# Mutations in an antibody Fv directed at a LexA family regulator

The target is a LexA family transcriptional regulator from *Paenibacillus mucilaginosus*.

Target sequence: MSGQDVHAAGTAPEEHEFVYVHQGDTLWEIASEYAPDEDIRDYIDEIKKLNGLKSSALQTGQKLLLP

Starting Fv (VH and VL, each numbered sequentially): VH: QVQLVQSGAEVKKPGSSVKVSCKASGGSISKHSDGWVRQAPGQGLEWVGSVKESRGTINYARKFQGRVTITADKSSNIAYMELTSLRFEDTAVYYCAREPLYRKKKKNQTPDDYEAVWGQGTTVTVSS VL: QSALTQPPSASGSPGQSVTISCTGTYNDDVDYEILSWYQQHAGKVPKLMIFEVSGRPSGVPDRFSGSKSGNTASLTVSGLQAEDEADYYCSSYNIDTNTFVFGGGTKLTVL

Co-folded model of the target and the binder:
């Protein structure tokens, strides 16, 4: 990956915190709990991009990476 | 508290374009999403589009896709909505509105983060 | 016609409670938590009354309350007053398309 920090290459941003989706969880609820200091809608866009989601629908047991 | 002041009323012919301005005072537009909503005479509210300033992302209602352009000038704190190929049914009051910020809840979160602020409206009349 | 359906009218007498519904009609209905209610008096700009289903902005009386069950959100106006006579619109944000939609509006009459 061009331009990445050499010291962080092995532990780089490819490792993300995650949660498992429980019955009845929504993307809004999860994002609301974990969002940094930014608009939850922007954080949801980041979650979708990171996880390759095409929609906000979640499946119980799904591993969801957090940006 | 931020206030949104819009440009004055316009009378336009079918097929022409209109560009409505919305100036924010008492705050910056750079960290907020600003939306445009219209209301035809005797009708309900209709969302036209929004810009998320944090990402520069612009979204339009499907109905207006291809005819509307929303822009913002951060240096002057003015947002614009331009609607082209005007039709008689585009006669409406056009509002700019600041969307609430949706932040993670915190102990010291203020209620003002959730207030929407609306401009006074700009009447656009399309007549021949 | 709108993805959010409201009754065209509602009415109540002073002191009573009135509930206005807002029902999502389609779109895989993920249970969106981003539903708002706006009040608009005749000739005035809309005012946000409820956000995120049940939150109240500063300055909105607590006799205005919001709730949701399934695909239906409700605005309840208790202790109805003459000044509550207005049009009421629900609005929702779609986190899949990043778009908003308004319901068709409900004209509330205080008898």
């Amino acid at each position: 990956m061009s331009g990445q920090d050499v010291h962080a290459a092995g532990t780089a941003p490819e490792e993300h915190e995650f949660v498992y989706v429980h019955q009845g969880d929504t993307l809004w609820e999860i994002a609301s709990e974990y969002a940094p200091d930014e608009d939850i809608r922007d954080y949801i866009d980041e979650i979708k991009k990171l996880n390759g989601l095409k929609s906000s629908a979640l499946q119980t047991g799904q591993k969801l990476l957090l940006p | 508290q931020v206030q949104l002041v819009q440009s004055g009323a316009e009378v336009k012919k079918p097929g022409s374009s209109v560009k409505v301005s919305c100036k924010a005072s008492g705050g910056s537009i750079s960290k907020h999403s600003d939306g445009w909503v219209r209301q035809a005479p005797g009708q309900g509210l209709e969302w036209v589009g929004s810009v998320k300033e944090s990402r520069g992302t612009i979204n339009y209602a499907r109905k207006f896709q291809g005819r509307v352009t929303i822009t913002a000038d951060k240096s002057s704190n003015i947002a614009y909505m331009e609607l082209t190929s005007l039709r008689f049914e585009d006669t409406a009051v056009y509002y700019c509105a600041r969307e609430p910020l949706y932040r993670k809840k915190k102990k010291n979160q203020t209620p003002d983060d959730y207030e929407a602020v609306w401009g006074q409206g700009t009447t656009v009349t399309v007549s021949s | 016609q709108s993805a959010l359906t409201q009754p065209p009218s509602a009415s109540g007498s002073p002191g009573q409670s009135v509930t206005i519904s807002c029902t999502g009609t389609y779109n895989d209905d993920v249970d969106y938590e981003i539903l708002s209610w706006y009040q608009q008096h005749a000739g005035k700009v809309p005012k946000l009354m409820i956000f995120e289903v049940s939150g109240r902005p500063s300055g909105v009386p607590d006799r205005f309350s919001g709730s949701k069950s399934g695909n239906t959100a409700s605005l309840t106006v208790s202790g109805l007053q003459a000044e509550d006579e207005a049009d009421y619109y629900c609005s929702s944000y779609n986190i899949d398309t990043n778009t908003f939609v308004f319901g068709g509006g409900t004209k509330l009459t205080v008898l």

All structures and binding outcomes described here are computed predictions, not measurements.

## VH R55L + VH P100T + VL D96T

The binder with VH R55L + VH P100T + VL D96T is predicted to fall far short of the starting design, which remains the reference. VH R55, in CDR-H2, forms a salt bridge with target E46 and a hydrogen bond to the target D42 backbone. VL D96, in CDR-L3, hydrogen-bonds to target S56, while VH P100, in CDR-H3, only grazes target D39 and R41. The variant cannot be placed reliably, so lost polar contacts are only a plausible cause.

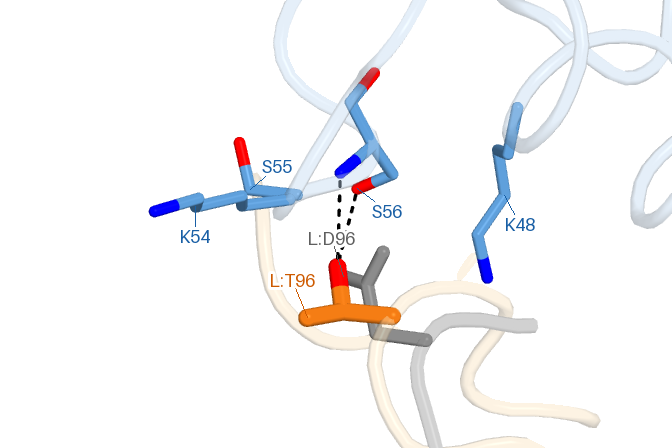
VL D96T near target K48, K54, S55 and S56, with the old side chain gray, the new one orange and target residues blue. Here and below, any dashes link polar atoms that lie close in one sampled model; only those that persist from model to model count as bonds in the text.

## VH K52T + VH Y102E

Once VH K52T + VH Y102E is introduced, the predicted interaction weakens sharply. VH K52, in CDR-H2, pairs with target D42 and D45. VH Y102, in CDR-H3, lies against target W28, I40 and R41. No dependable pose emerges, but removing a cation and replacing an aromatic ring with a carboxylate both seem ill suited to this acidic surface.

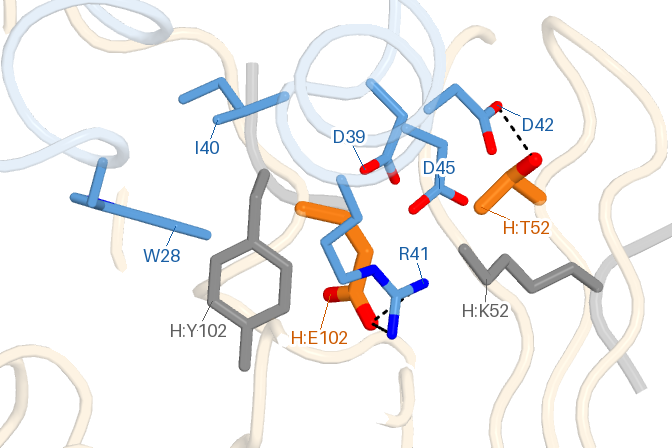
VH K52T + VH Y102E with target W28, D39, I40, R41, D42 and D45.

## VH R55N + VL N98G

The VH R55N + VL N98G variant is expected to associate less readily than the reference. Asparagine lacks the charge and reach with which VH R55 engages target E46, and glycine may loosen CDR-L3, where VL N98 brushes target D45. The bound geometry is uncertain, and either mutation could contribute.

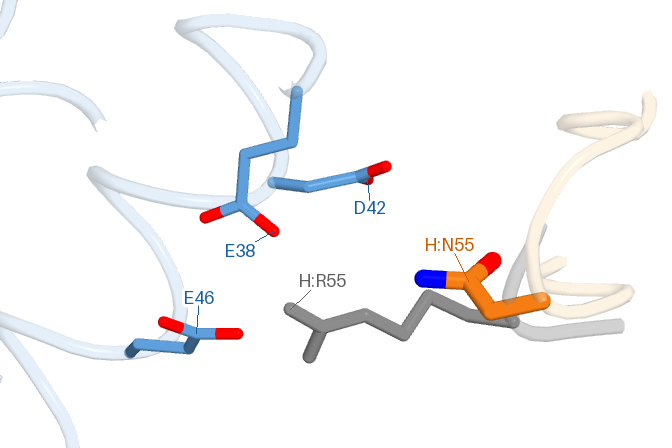
VH R55N, superposed on the reference pose, with target E38, D42 and E46.

## VL D31R

VL D31R is roughly neutral for predicted binding and is not retained. This CDR-L1 aspartate skims target T26. Arginine skims target T26 and S56, and VL I95 gains packing against target W28. The charge reversal creates no salt bridge, which suggests a peripheral position.

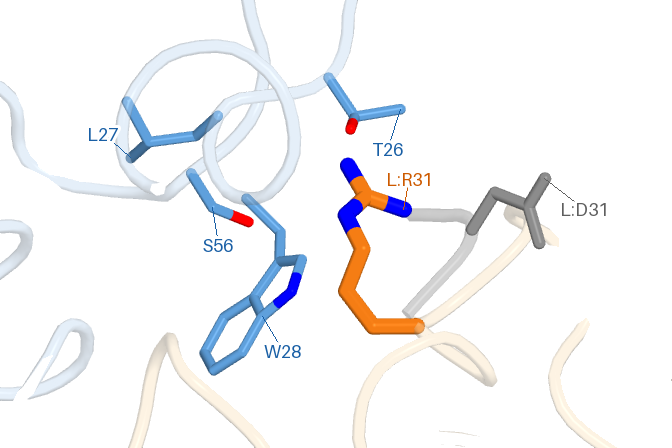
VL D31R with target T26, L27, W28 and S56.

## VL I34G

With VL I34G, predicted binding improves, and this variant becomes the reference. The CDR-L1 isoleucine packs against target W28, which glycine hardly reaches. In exchange, VL I95 meets that tryptophan and VH Y102 gains a backbone hydrogen bond with target D39. Removing the branched side chain may let neighboring loops settle more closely.

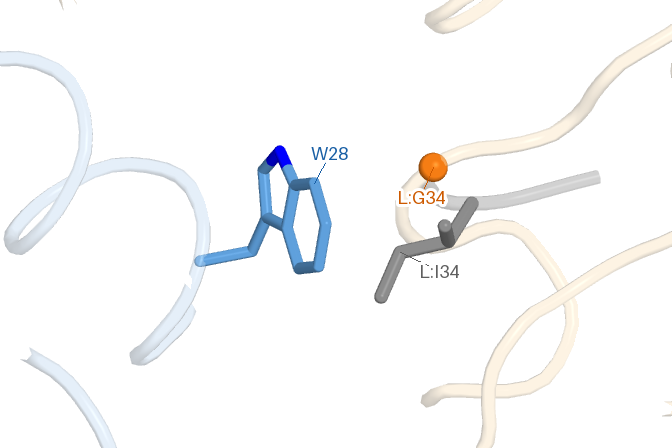
VL I34G beside target W28.

## VH K52G + VH L101I + VL V30I

The binder with VH K52G + VH L101I + VL V30I is predicted to underperform the reference by a wide margin. VH K52 forms a salt bridge with target D42, despite lying near the like-charged target R41. VH L101 only grazes target D39, and VL V30 makes no persistent contact. Loss of the lysine is the likeliest cause, although it is not isolated and the variant has no reliable pose.

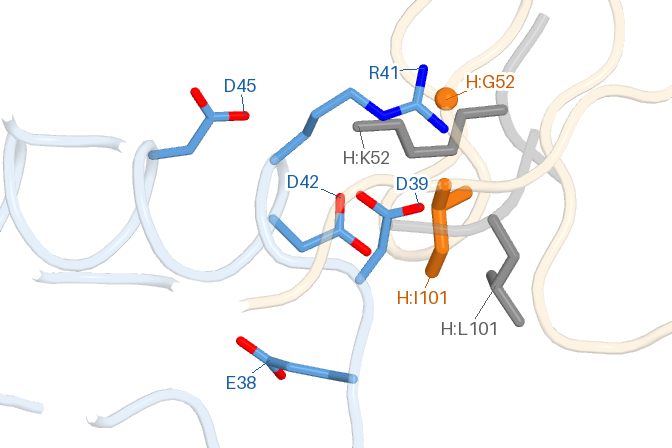
VH K52G + VH L101I, superposed on the reference pose, with target E38, D39, R41, D42 and D45.

## VL I95W

Once VL I95W is introduced, the modelled interaction weakens greatly. This CDR-L3 isoleucine nestles among target L27, W28, I44 and S56, and its backbone hydrogen-bonds to target K48. The variant finds no convincing placement, probably because an indole is too large for this mostly hydrophobic site.

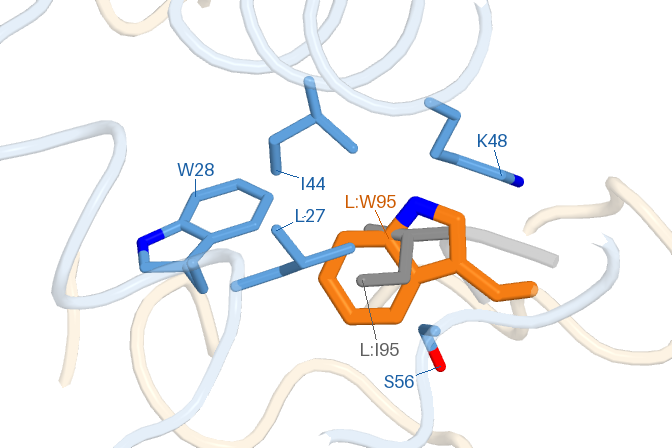
VL I95W, superposed on the reference pose, with target L27, W28, I44, K48 and S56.

## VH R55K + VH P100A + VL Y93L

The VH R55K + VH P100A + VL Y93L variant is expected to associate far less readily than the reference. There, VH R55 bridges to target E38, D42 and E46, and VL Y93, in CDR-L3, rests against target R41. Lysine keeps the charge but lacks arginine's broad hydrogen-bonding group, leucine removes an aromatic face, and alanine relaxes the proline's restraint on CDR-H3. Without a trustworthy pose, all three remain candidate causes.

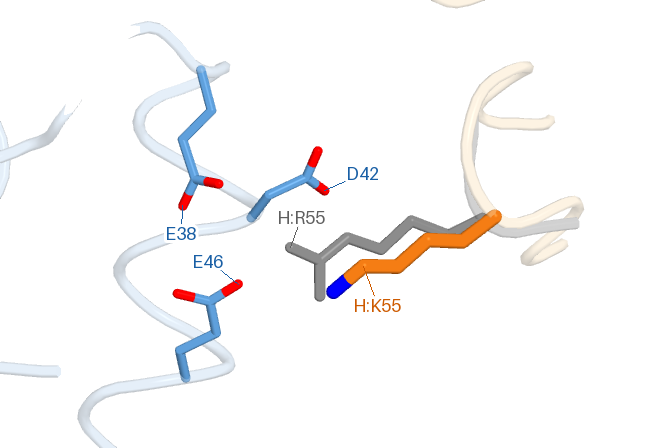
VH R55K, superposed on the reference pose, with target E38, D42 and E46.

## VH K106W + VL V30N + VL G34L

The VH K106W + VL V30N + VL G34L combination hurts predicted binding. VH W106 loses the lysine's marginal contact with target P36 and D37, while VL N30 just reaches target T26. VL L34 packs against target W28, but VL I95 loses its packing there, as does VH Y102 against target I40. This fits the idea that bulk at VL 34 displaces more useful contacts, though the other mutations may contribute.

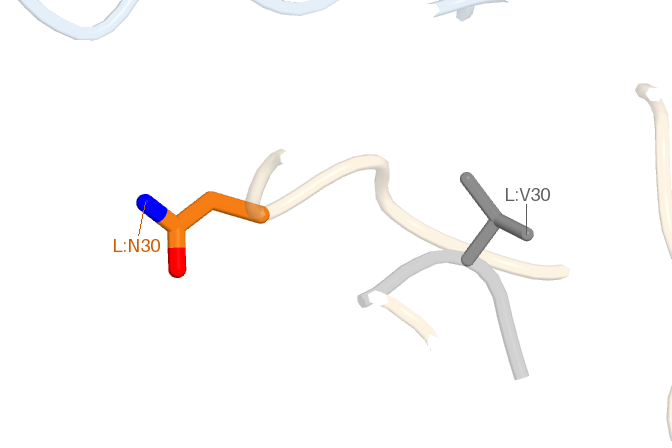
VL V30N, with the reference binder superposed on the variant pose and no target residue near enough to draw.

## VL N98H

With VL N98H, predicted binding holds about steady, and the reference is unchanged. In the reference, VL N98 hydrogen-bonds to target D45. Histidine keeps that bond and adds packing against the same aspartate, apparently to little benefit.

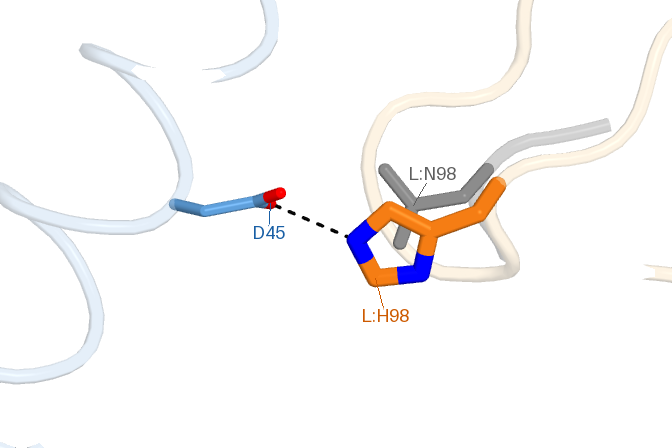
VL N98H beside target D45.

## VL G34M + VL Y93L + VL N98V

The binder with VL G34M + VL Y93L + VL N98V is predicted to trail far behind the reference. Methionine restores bulk beside target W28, leucine removes the ring next to target R41, and the valine side chain cannot hydrogen-bond to target D45. Each is a plausible liability, but the complex is too uncertain to distinguish among them.

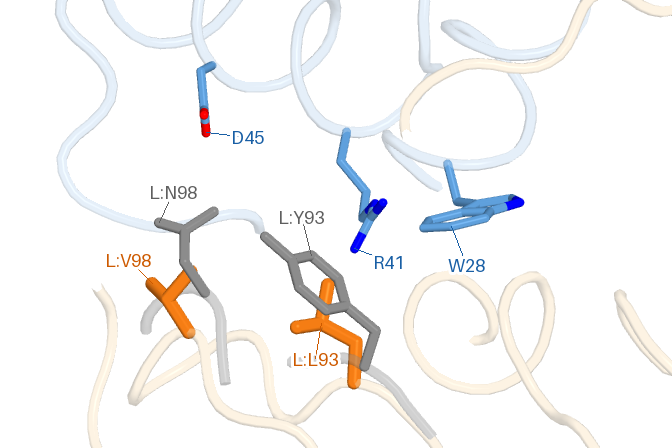
VL Y93L + VL N98V, superposed on the reference pose, with target W28, R41 and D45.

## VL G34S + VL Y93P

Once VL G34S + VL Y93P is introduced, the computed interaction weakens severely, and no pose is well defined. Serine adds little bulk near target W28, whereas proline removes the ring that meets target R41 and may distort CDR-L3. Every variant lacking VL Y93 fares much worse, which suggests that the tyrosine matters, although it is never mutated alone.

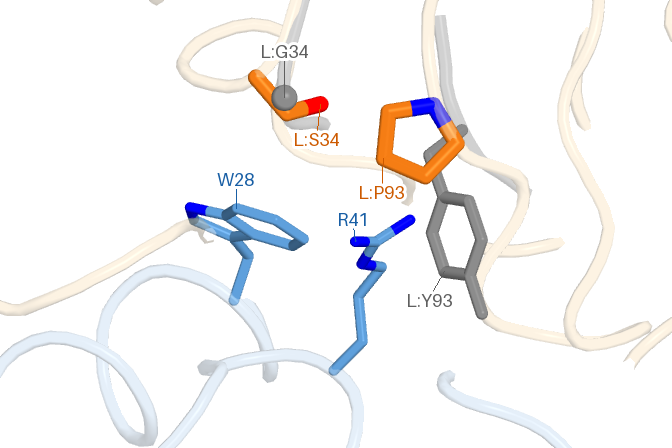
VL G34S + VL Y93P with target W28 and R41.

## VL Y32L + VL E33D

The VL Y32L + VL E33D variant is expected to associate more readily than the reference and replaces it. In CDR-L1, VL D33 preserves the glutamate's packing against target W28 and adds a hydrogen bond to target T26, though it lies near the like-charged target E29. VH L101 also gains packing against target D39. Neither residue at VL 32 makes a lasting contact, so the shorter acid is the more direct explanation, but an indirect effect of the leucine remains possible.

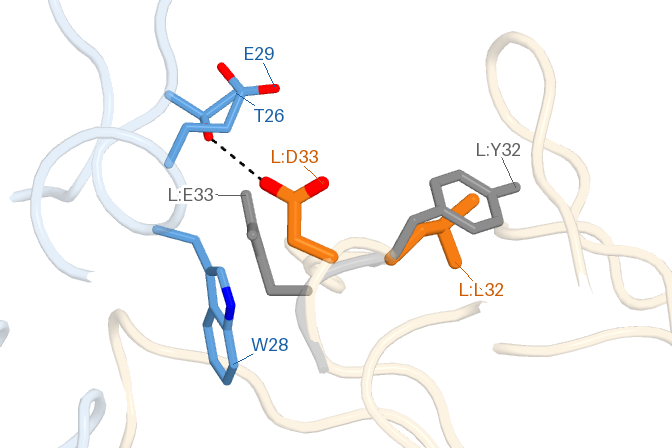
VL Y32L + VL E33D with target T26, W28 and E29.

## VH L101I + VH K104P + VH N108K

The CDR-H3 combination VH L101I + VH K104P + VH N108K helps predicted binding and is carried forward. VH K104 packs against target E33, whereas the proline meets target A35, and neighboring VH K105 gains a backbone-to-backbone hydrogen bond with target S32. VH I101 touches target D39 less than leucine does, and VH 108 has no stable contact before or after. Proline may shape the loop for backbone pairing, but its contribution is not isolated.

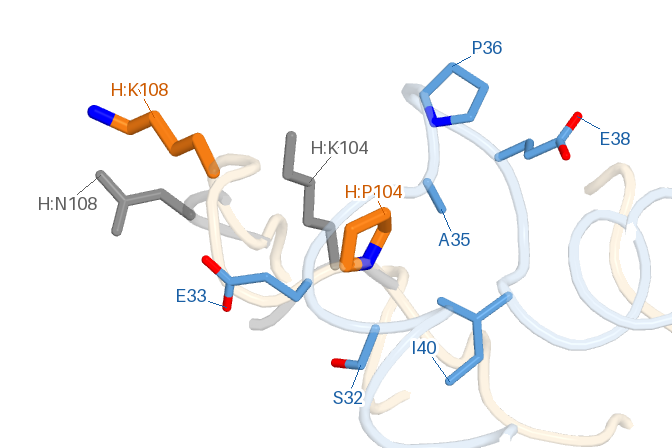
VH K104P + VH N108K with target S32, E33, A35, P36, E38 and I40.

## VH P100I + VL D29G

With VH P100I + VL D29G, predicted binding weakens, and the reference stands. VH I100 packs against target D39, which proline only brushes. However, VH Y102 loses its packing against target W28 and its backbone hydrogen bonds with target D39 and I40. VL 29 makes no sustained contact in either form, so the proline may serve to position the tyrosine.

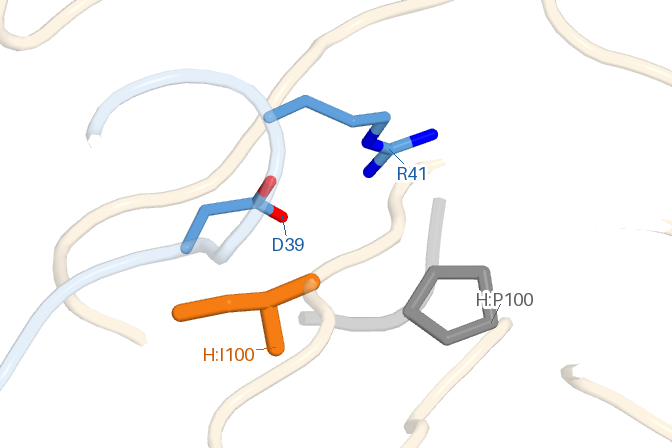
VH P100I with target D39 and R41, the reference binder superposed on the variant pose.

## Final design and target preferences

The best design carries VH L101I + VH K104P + VH N108K and VL Y32L + VL E33D + VL I34G. Its predicted binding is far better than that of the starting Fv, and its interface is modelled with moderate confidence.

Final sequence: VH: QVQLVQSGAEVKKPGSSVKVSCKASGGSISKHSDGWVRQAPGQGLEWVGSVKESRGTINYARKFQGRVTITADKSSNIAYMELTSLRFEDTAVYYCAREPIYRPKKKKQTPDDYEAVWGQGTTVTVSS VL: QSALTQPPSASGSPGQSVTISCTGTYNDDVDLDGLSWYQQHAGKVPKLMIFEVSGRPSGVPDRFSGSKSGNTASLTVSGLQAEDEADYYCSSYNIDTNTFVFGGGTKLTVL

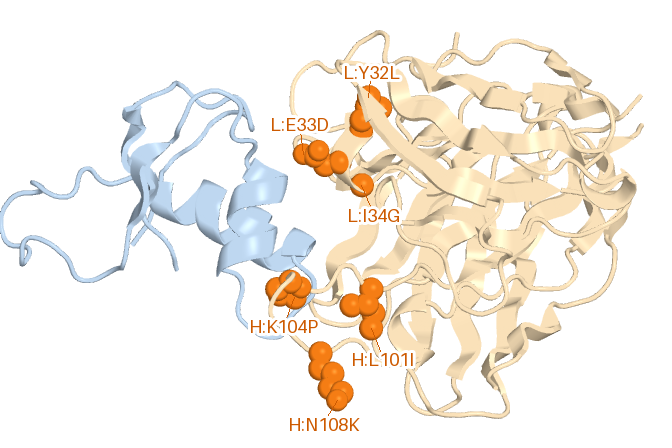
The final complex, with the target pale blue, the binder pale orange and side chains that differ from the start as orange spheres.

The predictions favor cations facing the target's acids: VH K52 at target D42 and D45, VH R55 at target E38, D42 and E46, VH R103 at target D37, and VH K106 at target E33. Target R41 takes an acid, VH E99, and two aromatic rings, VH Y102 and VL Y93. The patch around target L27, W28 and I44 suits the medium-sized aliphatic VL I95, with glycine at VL 34 apparently leaving room. Hydrogen bonds come from short acids at VL 33 and VL 96, asparagine or histidine at VL 98, and the backbone of a CDR-H3 with prolines at VH 100 and VH 104.

The predictions disfavor tryptophan at VL 95 and, less strongly, bulk at VL 34. On the evidence of combined mutations only, they also argue against replacing VH K52, R55, P100 or Y102, or VL Y93.